# Swaps in a minibinder against a rice ubiquitin-like domain

The target was the ubiquitin-like domain of membrane-anchored ubiquitin-fold protein 4 from rice (Oryza sativa subsp. japonica).

Target sequence: VEVKFRLFDGSDIGPLRCNAVATTVAALKDRVVADWPKDKTIVPKTANDVKLISGGKILENDKNIAQCRA

Its binding site consisted mainly of strands and adjoining loops, faced by an 85-residue minibinder.

Starting binder: SSSEEELNNKLLIALAREFKEEYKKNGKKKVSKKKVRKKFKKIKKRFLGLGPDDEDDEDIEISEDLVKAAVEIINDDKFKFAVIQ

Predicted complex (target, then binder):
Amino acid sequence: VEVKFRLFDGSDIGPLRCNAVATTVAALKDRVVADWPKDKTIVPKTANDVKLISGGKILENDKNIAQCRA
Amino acid sequence: SSSEEELNNKLLIALAREFKEEYKKNGKKKVSKKKVRKKFKKIKKRFLGLGPDDEDDEDIEISEDLVKAAVEIINDDKFKFAVIQ
């Protein structure tokens, strides 16, 4: 699947192509930190600094993309 | 993905921006679920094309998951979050 992330300031990360079953929320956080634009005032240092939101819910690290889409 | 999920994502981003502006002017303060809910309703009315007097606040529903997410993000006061499209 392709996933795209919208940041607080309206900028985007992705789209990223991911295997929905193999890719955890924790792994997505790593990708988001790596791809986060470094010229922003707010920049996470580690994956634990980041919260991922889908459908208005904070996602849990041990879920995969498929579980979050259900 | 539904249109409701997309709306919830837009509501969260809009609300976070409003609190960021408030923090610039007035400094950091903890927010309550009540304050968050009230702001969400105003923003949702705006997204739906409703005026401030068109509907009572009781007619505008805000997901409790959305309120919890907003409180956590805003009280963390770092705004290090990303919304999956």
């Amino acid at each position: 699947v392709e996933v795209k992330f919208r940041l607080f300031d309206g900028s985007d990360i992705g789209p990223l192509r991911c295997n929905a079953v193999a890719t955890t929320v924790a792994a997505l956080k790593d990708r988001v930190v790596a791809d986060w634009p470094k010229d922003k005032t707010i920049v996470p240092k580690t994956a634990n600094d980041v919260k991922l939101i889908s459908g208005g819910k904070i996602l849990e690290n041990d879920k995969n993309i498929a579980q979050c889409r259900a | 993905s539904s249109s409701e999920e997309e709306l919830n994502n837009k509501l969260l981003i809009a609300l976070a921006r409003e609190f960021k502006e408030e923090y610039k002017k007035n400094g950091k303060k903890k927010v309550s679920k009540k304050k968050v809910r009230k702001k969400f309703k105003k923003i949702k009315k705006r997204f739906l094309g409703l005026g401030p007097d068109d509907e009572d606040d009781e007619d505008i529903e805000i997901s409790e998951d959305l309120v919890k997410a907003a409180v956590e993000i805003i009280n963390d006061d770092k705004f290090k979050f990303a919304v999956i499209q």

All structures and binding changes here came from computational prediction, not laboratory measurement.

The binder's terminal strand, residues 81 to 85, made backbone hydrogen bonds with two target strands, at K4 and R6 and at K51 and I53. Binder helix 1 reached from target G55 to F8, and helix 3 lay against target G56 to I58. Each variant was made from, and compared with, the best design so far, called the parent sequence.

## Variant 1: Q85->E

Q85->E left predicted binding essentially unchanged, and the swap was not kept. The binder's terminal glutamine had rested against target K4 and R6. Glutamate retained the backbone bond to K4 and formed salt bridges with both, but such pairs may gain little at a chain end, where water competes for the charges.

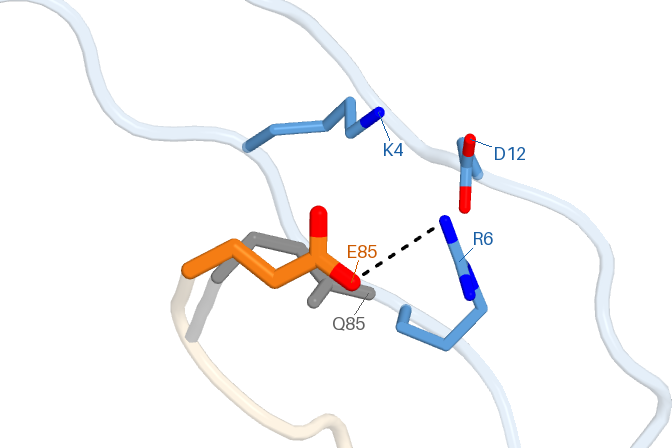
Q85->E, with the old side chain gray, the new one orange, and target K4, R6 and D12 blue. Here and below, any dashes link polar atoms that lie close in one sampled model; the description keeps to bonds found in a majority of the models.

## Variant 2: A69->G + F81->V

With A69->G + F81->V, predicted affinity decreased sharply. Binder A69 had touched target I58, while F81 lay against target F8, K51 and I53. The variant could not be placed reliably. Both swaps removed nonpolar surface, and glycine can loosen a helix, so either could have contributed.

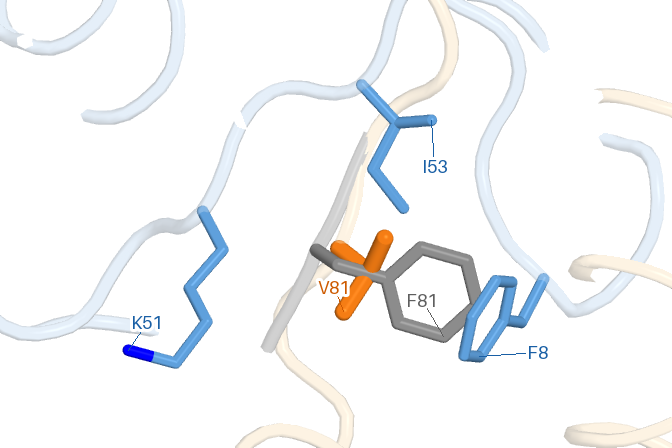
F81->V beside target F8, K51 and I53.

## Variant 3: V83->N

V83->N was expected to hurt binding greatly. The binder's valine had bonded through its backbone to target R6 and leaned on target I53. No dependable complex emerged with asparagine, which is polar and less suited to strands, and may have undermined both interactions.

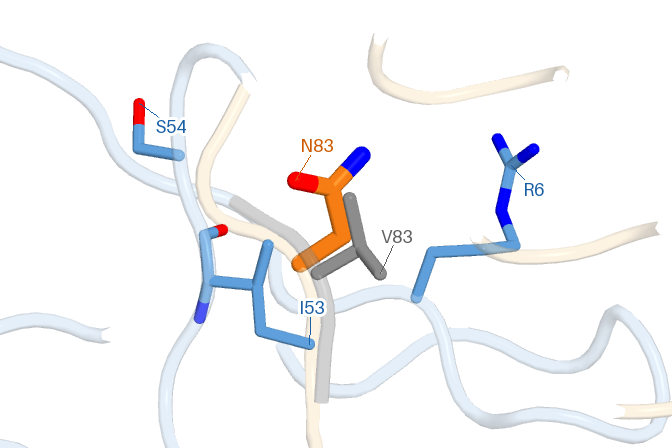
V83->N near target R6, I53 and S54.

## Variant 4: I13->R

The I13->R variant underperformed in silico. Isoleucine in binder helix 1 had sat against target R6. The new arrangement was uncertain, but two neighboring arginines could plausibly have repelled each other.

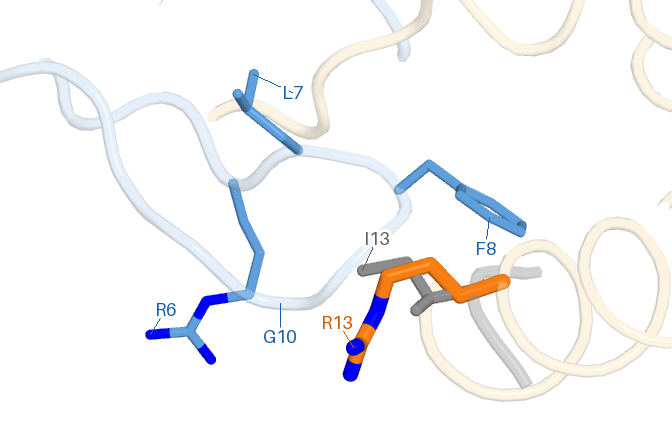
I13->R with target R6, L7, F8 and G10.

## Variant 5: R17->F

R17->F reduced predicted binding. From binder helix 1, arginine had both contacted target F8 and hydrogen bonded to its backbone. Phenylalanine kept the contact but had no side-chain donor, suggesting that the hydrogen bond mattered.

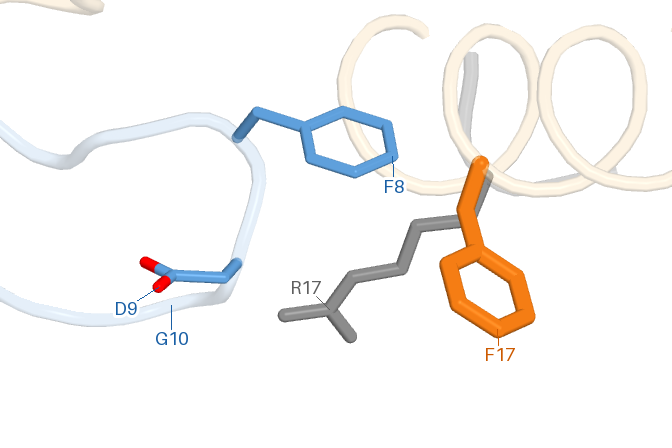
R17->F beside target F8, D9 and G10.

## Variant 6: D65->T + V83->Q

D65->T + V83->Q was far inferior by the score. Binder D65, in helix 3, had met target K57, and V83 had met target I53. With no reliable placement, the loss of an acid near lysine could not be separated from the arrival of another polar residue in the strand.

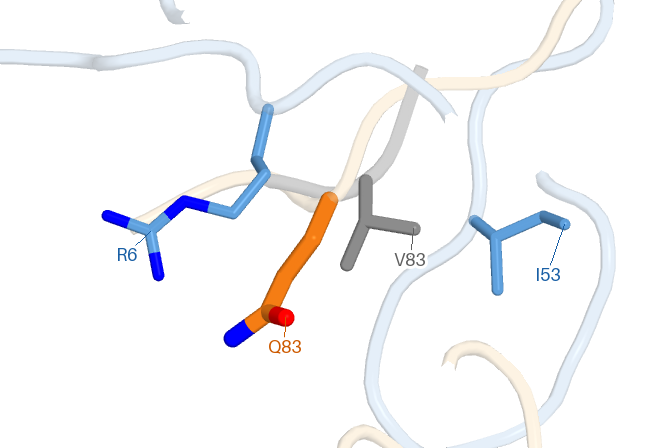
V83->Q next to target R6 and I53.

## Variant 7: N8->L

Predicted affinity fell steeply with N8->L. This asparagine in binder helix 1 had only grazed target G55 and G56, and the variant's binding geometry was unresolved. Such light contacts did not explain the size of the loss.

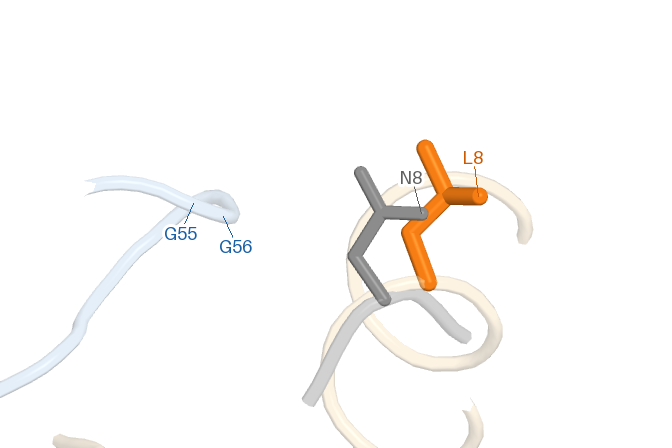
N8->L near target G55 and G56.

## Variant 8: E5->A + I84->S

E5->A + I84->S made little difference to predicted binding and was not carried forward. Alanine in binder helix 1 gave up most of the contact with target G55. Serine in the strand lost isoleucine's contact with target V3 but added hydrogen bonds to target S54 and the I53 backbone, which may have offset the lost packing.

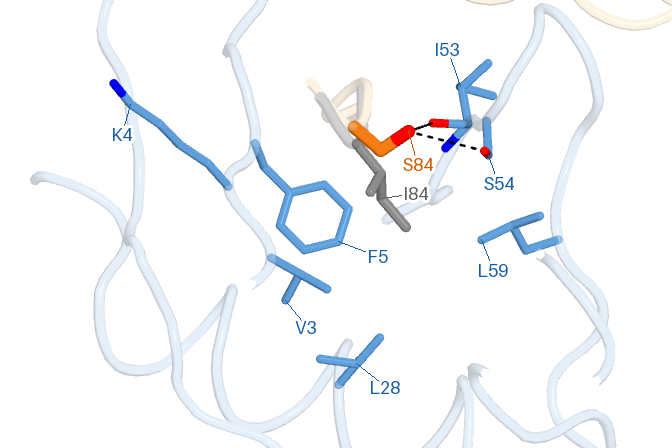
I84->S among target V3, F5, I53 and S54.

## Variant 9: F81->L

F81->L was expected to hurt binding, and it yielded no trustworthy complex. Leucine kept this binder position hydrophobic, but perhaps could not replace the broad, flat ring against target F8, K51 and I53.

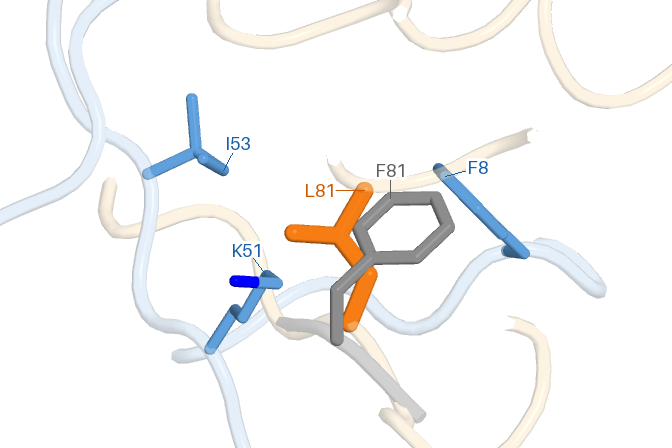
F81->L with target F8, K51 and I53.

## Variant 10: K80->D

K80->D underperformed badly in silico. Just before the binder's strand, lysine had lain along target I42 and P44 and formed a salt bridge with target D49. Aspartate's position was uncertain, though a short acid would probably lose that packing and repel D49.

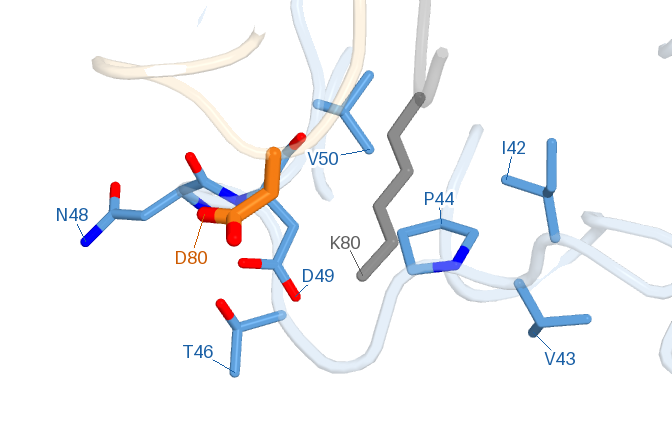
K80->D laid onto the parent's pose, near target I42, P44 and D49.

## Variant 11: F81->M

Predicted binding was reduced by F81->M. Methionine still reached target F8 but lost the ring's contacts with target K51 and I53. Phenylalanine's value seemed to lie in bridging the target's F8 loop and that strand.

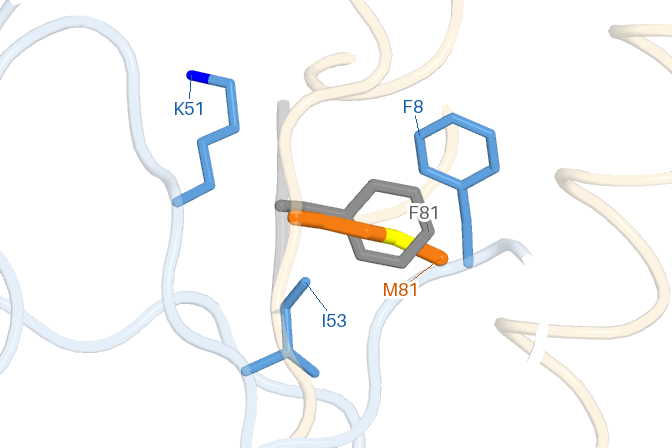
F81->M facing target F8, K51 and I53.

## Variant 12: A16->S + K80->R

A16->S + K80->R was inferior by the score. Serine in binder helix 1 still touched target F8, and arginine preserved lysine's contacts, including the salt bridge to target D49. Elsewhere, binder V83 lost contact with target I53 and binder R17 gained one with target D9. Neither swap could be singled out.

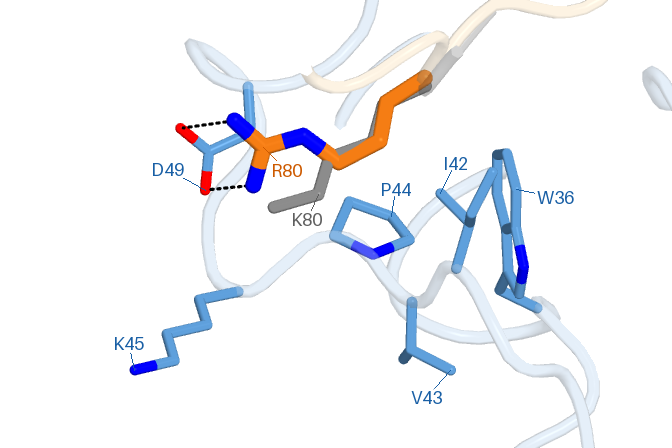
K80->R near target W36, I42, P44 and D49.

## Variant 13: K78->E + A82->Q

K78->E + A82->Q greatly decreased predicted affinity and left the complex unresolved. Binder K78, in the loop, had merely brushed target I42, whereas A82 touched target F5 and made backbone bonds to target K51 and I53. Glutamine may have crowded this pairing, though the charge reversal could also have contributed.

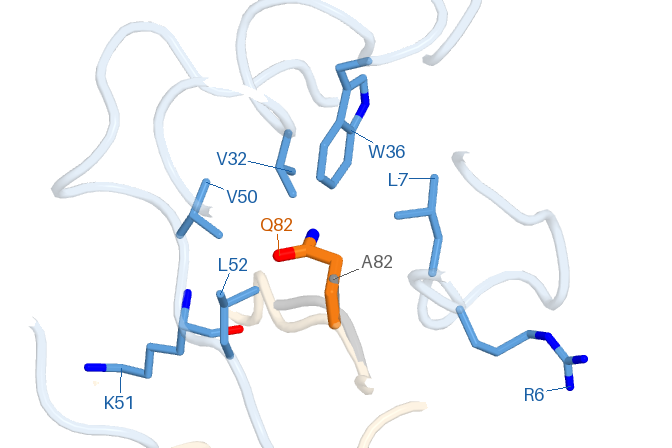
A82->Q among target L7, W36, V50, K51 and L52.

## Variant 14: F81->D

F81->D underperformed the parent sequence in silico. Aspartate stayed against target F8 and K51 and bonded to the K51 backbone, but missed target I53. Binder K20 and F79 also lost contact with target F8, and binder K80 lost its backbone bond, so the ring may have helped position its neighbors.

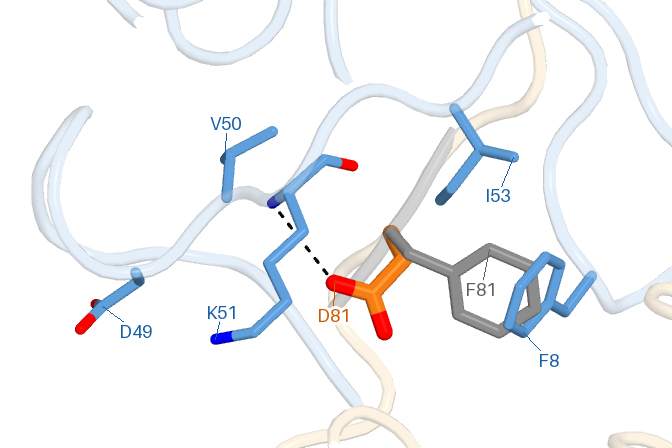
F81->D beside target F8, D49, K51 and I53.

## Variant 15: N9->D

N9->D improved predicted binding, and this variant became the parent sequence. Aspartate in binder helix 1 kept asparagine's hydrogen bonds to the backbone of target G55 and G56 and added packing against G55. Binder I84 also reached target L52. A carboxylate accepts hydrogen bonds well, which may have suited the backbone amides of this glycine loop.

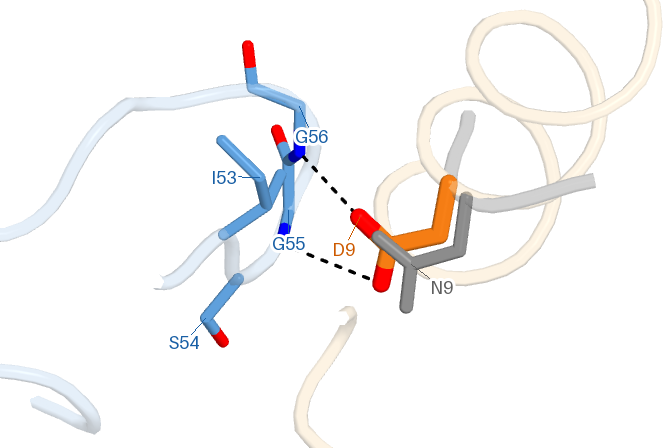
N9->D next to target S54, G55 and G56.

## Variant 16: L11->I

With L11->I, predicted binding was strongly reduced. Neither side chain made a consistent target contact, so the interface offered no explanation. Isoleucine branches close to the backbone and may have disturbed binder helix 1.

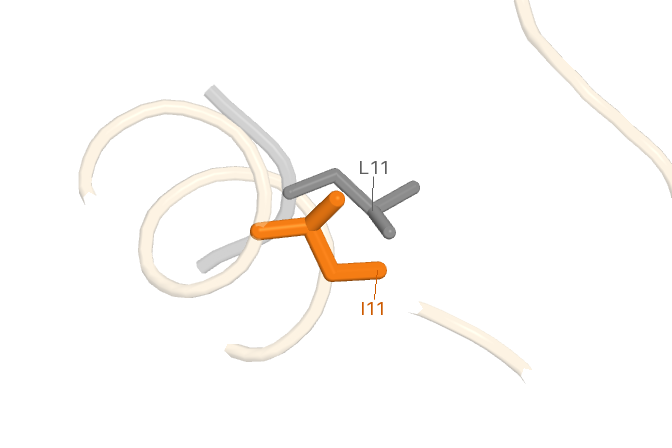
L11->I, with no target residue close enough to draw.

## Variant 17: E72->S

E72->S was expected to help binding and joined N9->D in the parent sequence. Glutamate in binder helix 3 had pressed against target I58, which serine scarcely reached. Removing a charge beside that hydrophobic residue may have been favorable. The gain came even though binder K80 lost its salt bridge to target D49.

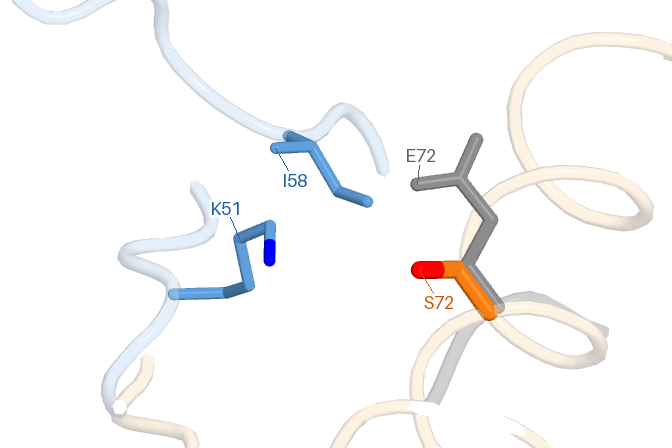
E72->S near target K51 and I58.

## Variant 18: D77->E + V83->I

D77->E + V83->I was much inferior by the score. Binder D77, in the loop, had formed a salt bridge with target K51, whereas the longer glutamate held no lasting contact. Isoleucine retained valine's contacts, and binder K80 regained its bridge to target D49. The lost K51 pairing was a plausible cause, but extra bulk at position 83 could not be excluded.

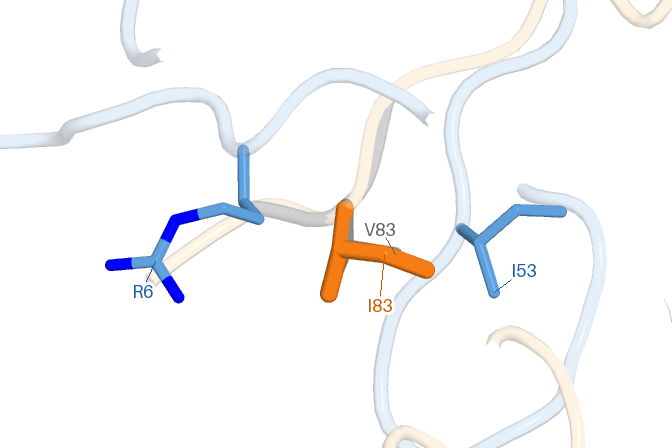
V83->I beside target R6 and I53.

## Variant 19: K24->E + I84->L

Predicted affinity increased with K24->E + I84->L, and both swaps were kept. Binder position 24, in helix 1, had no consistent target contact before or after. Leucine retained isoleucine's contacts with target V3, F5 and L59 but not L52, and binder D9 newly touched target S54. A subtle change in fit or overall charge may have helped, but neither swap was tested alone.

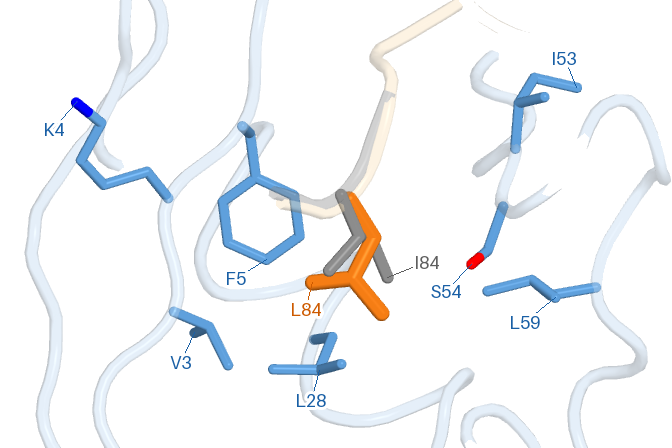
I84->L among target V3, F5, I53 and L59.

## Final design: N9->D + K24->E + E72->S + I84->L

The best design carried these four swaps and far outperformed the starting binder in silico, with a confidently predicted interface.

Final sequence: SSSEEELNDKLLIALAREFKEEYEKNGKKKVSKKKVRKKFKKIKKRFLGLGPDDEDDEDIEISEDLVKAAVSIINDDKFKFAVLQ

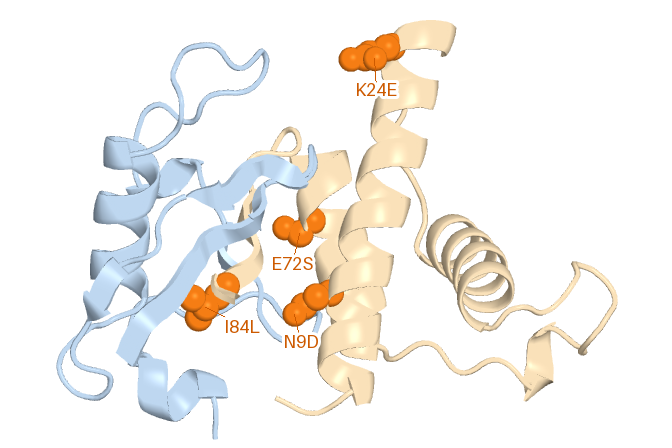
The final complex, with the target pale blue, the binder pale orange and the changed side chains as orange spheres.

## What the predictions favored

The predictions favored a binder strand whose backbone paired with two target strands. Phenylalanine did best at binder position 81, spanning target F8, K51 and I53. Small alanine at 82 and valine at 83 stayed in the best design, and every variant replacing either fared far worse, although only V83->N was tested alone. The strand's end was more tolerant: leucine at 84 fitted against target V3, F5 and L59, and position 85 accepted glutamine or glutamate.

Around the strand, the preferred binder had aspartate at 9 for the target's glycine loop, arginine at 17 for the target F8 backbone and a small, neutral serine at 72 beside target I58. It also retained hydrophobic isoleucine at 13, aspartate at 77 paired with target K51, and lysine at 80 near target D49.

The computed results argued against giving up the ring at binder position 81, or placing a polar residue at 83, an acid at 80 or arginine at 13. They also favored keeping binder N8 and L11, where swaps were costly despite little or no target contact.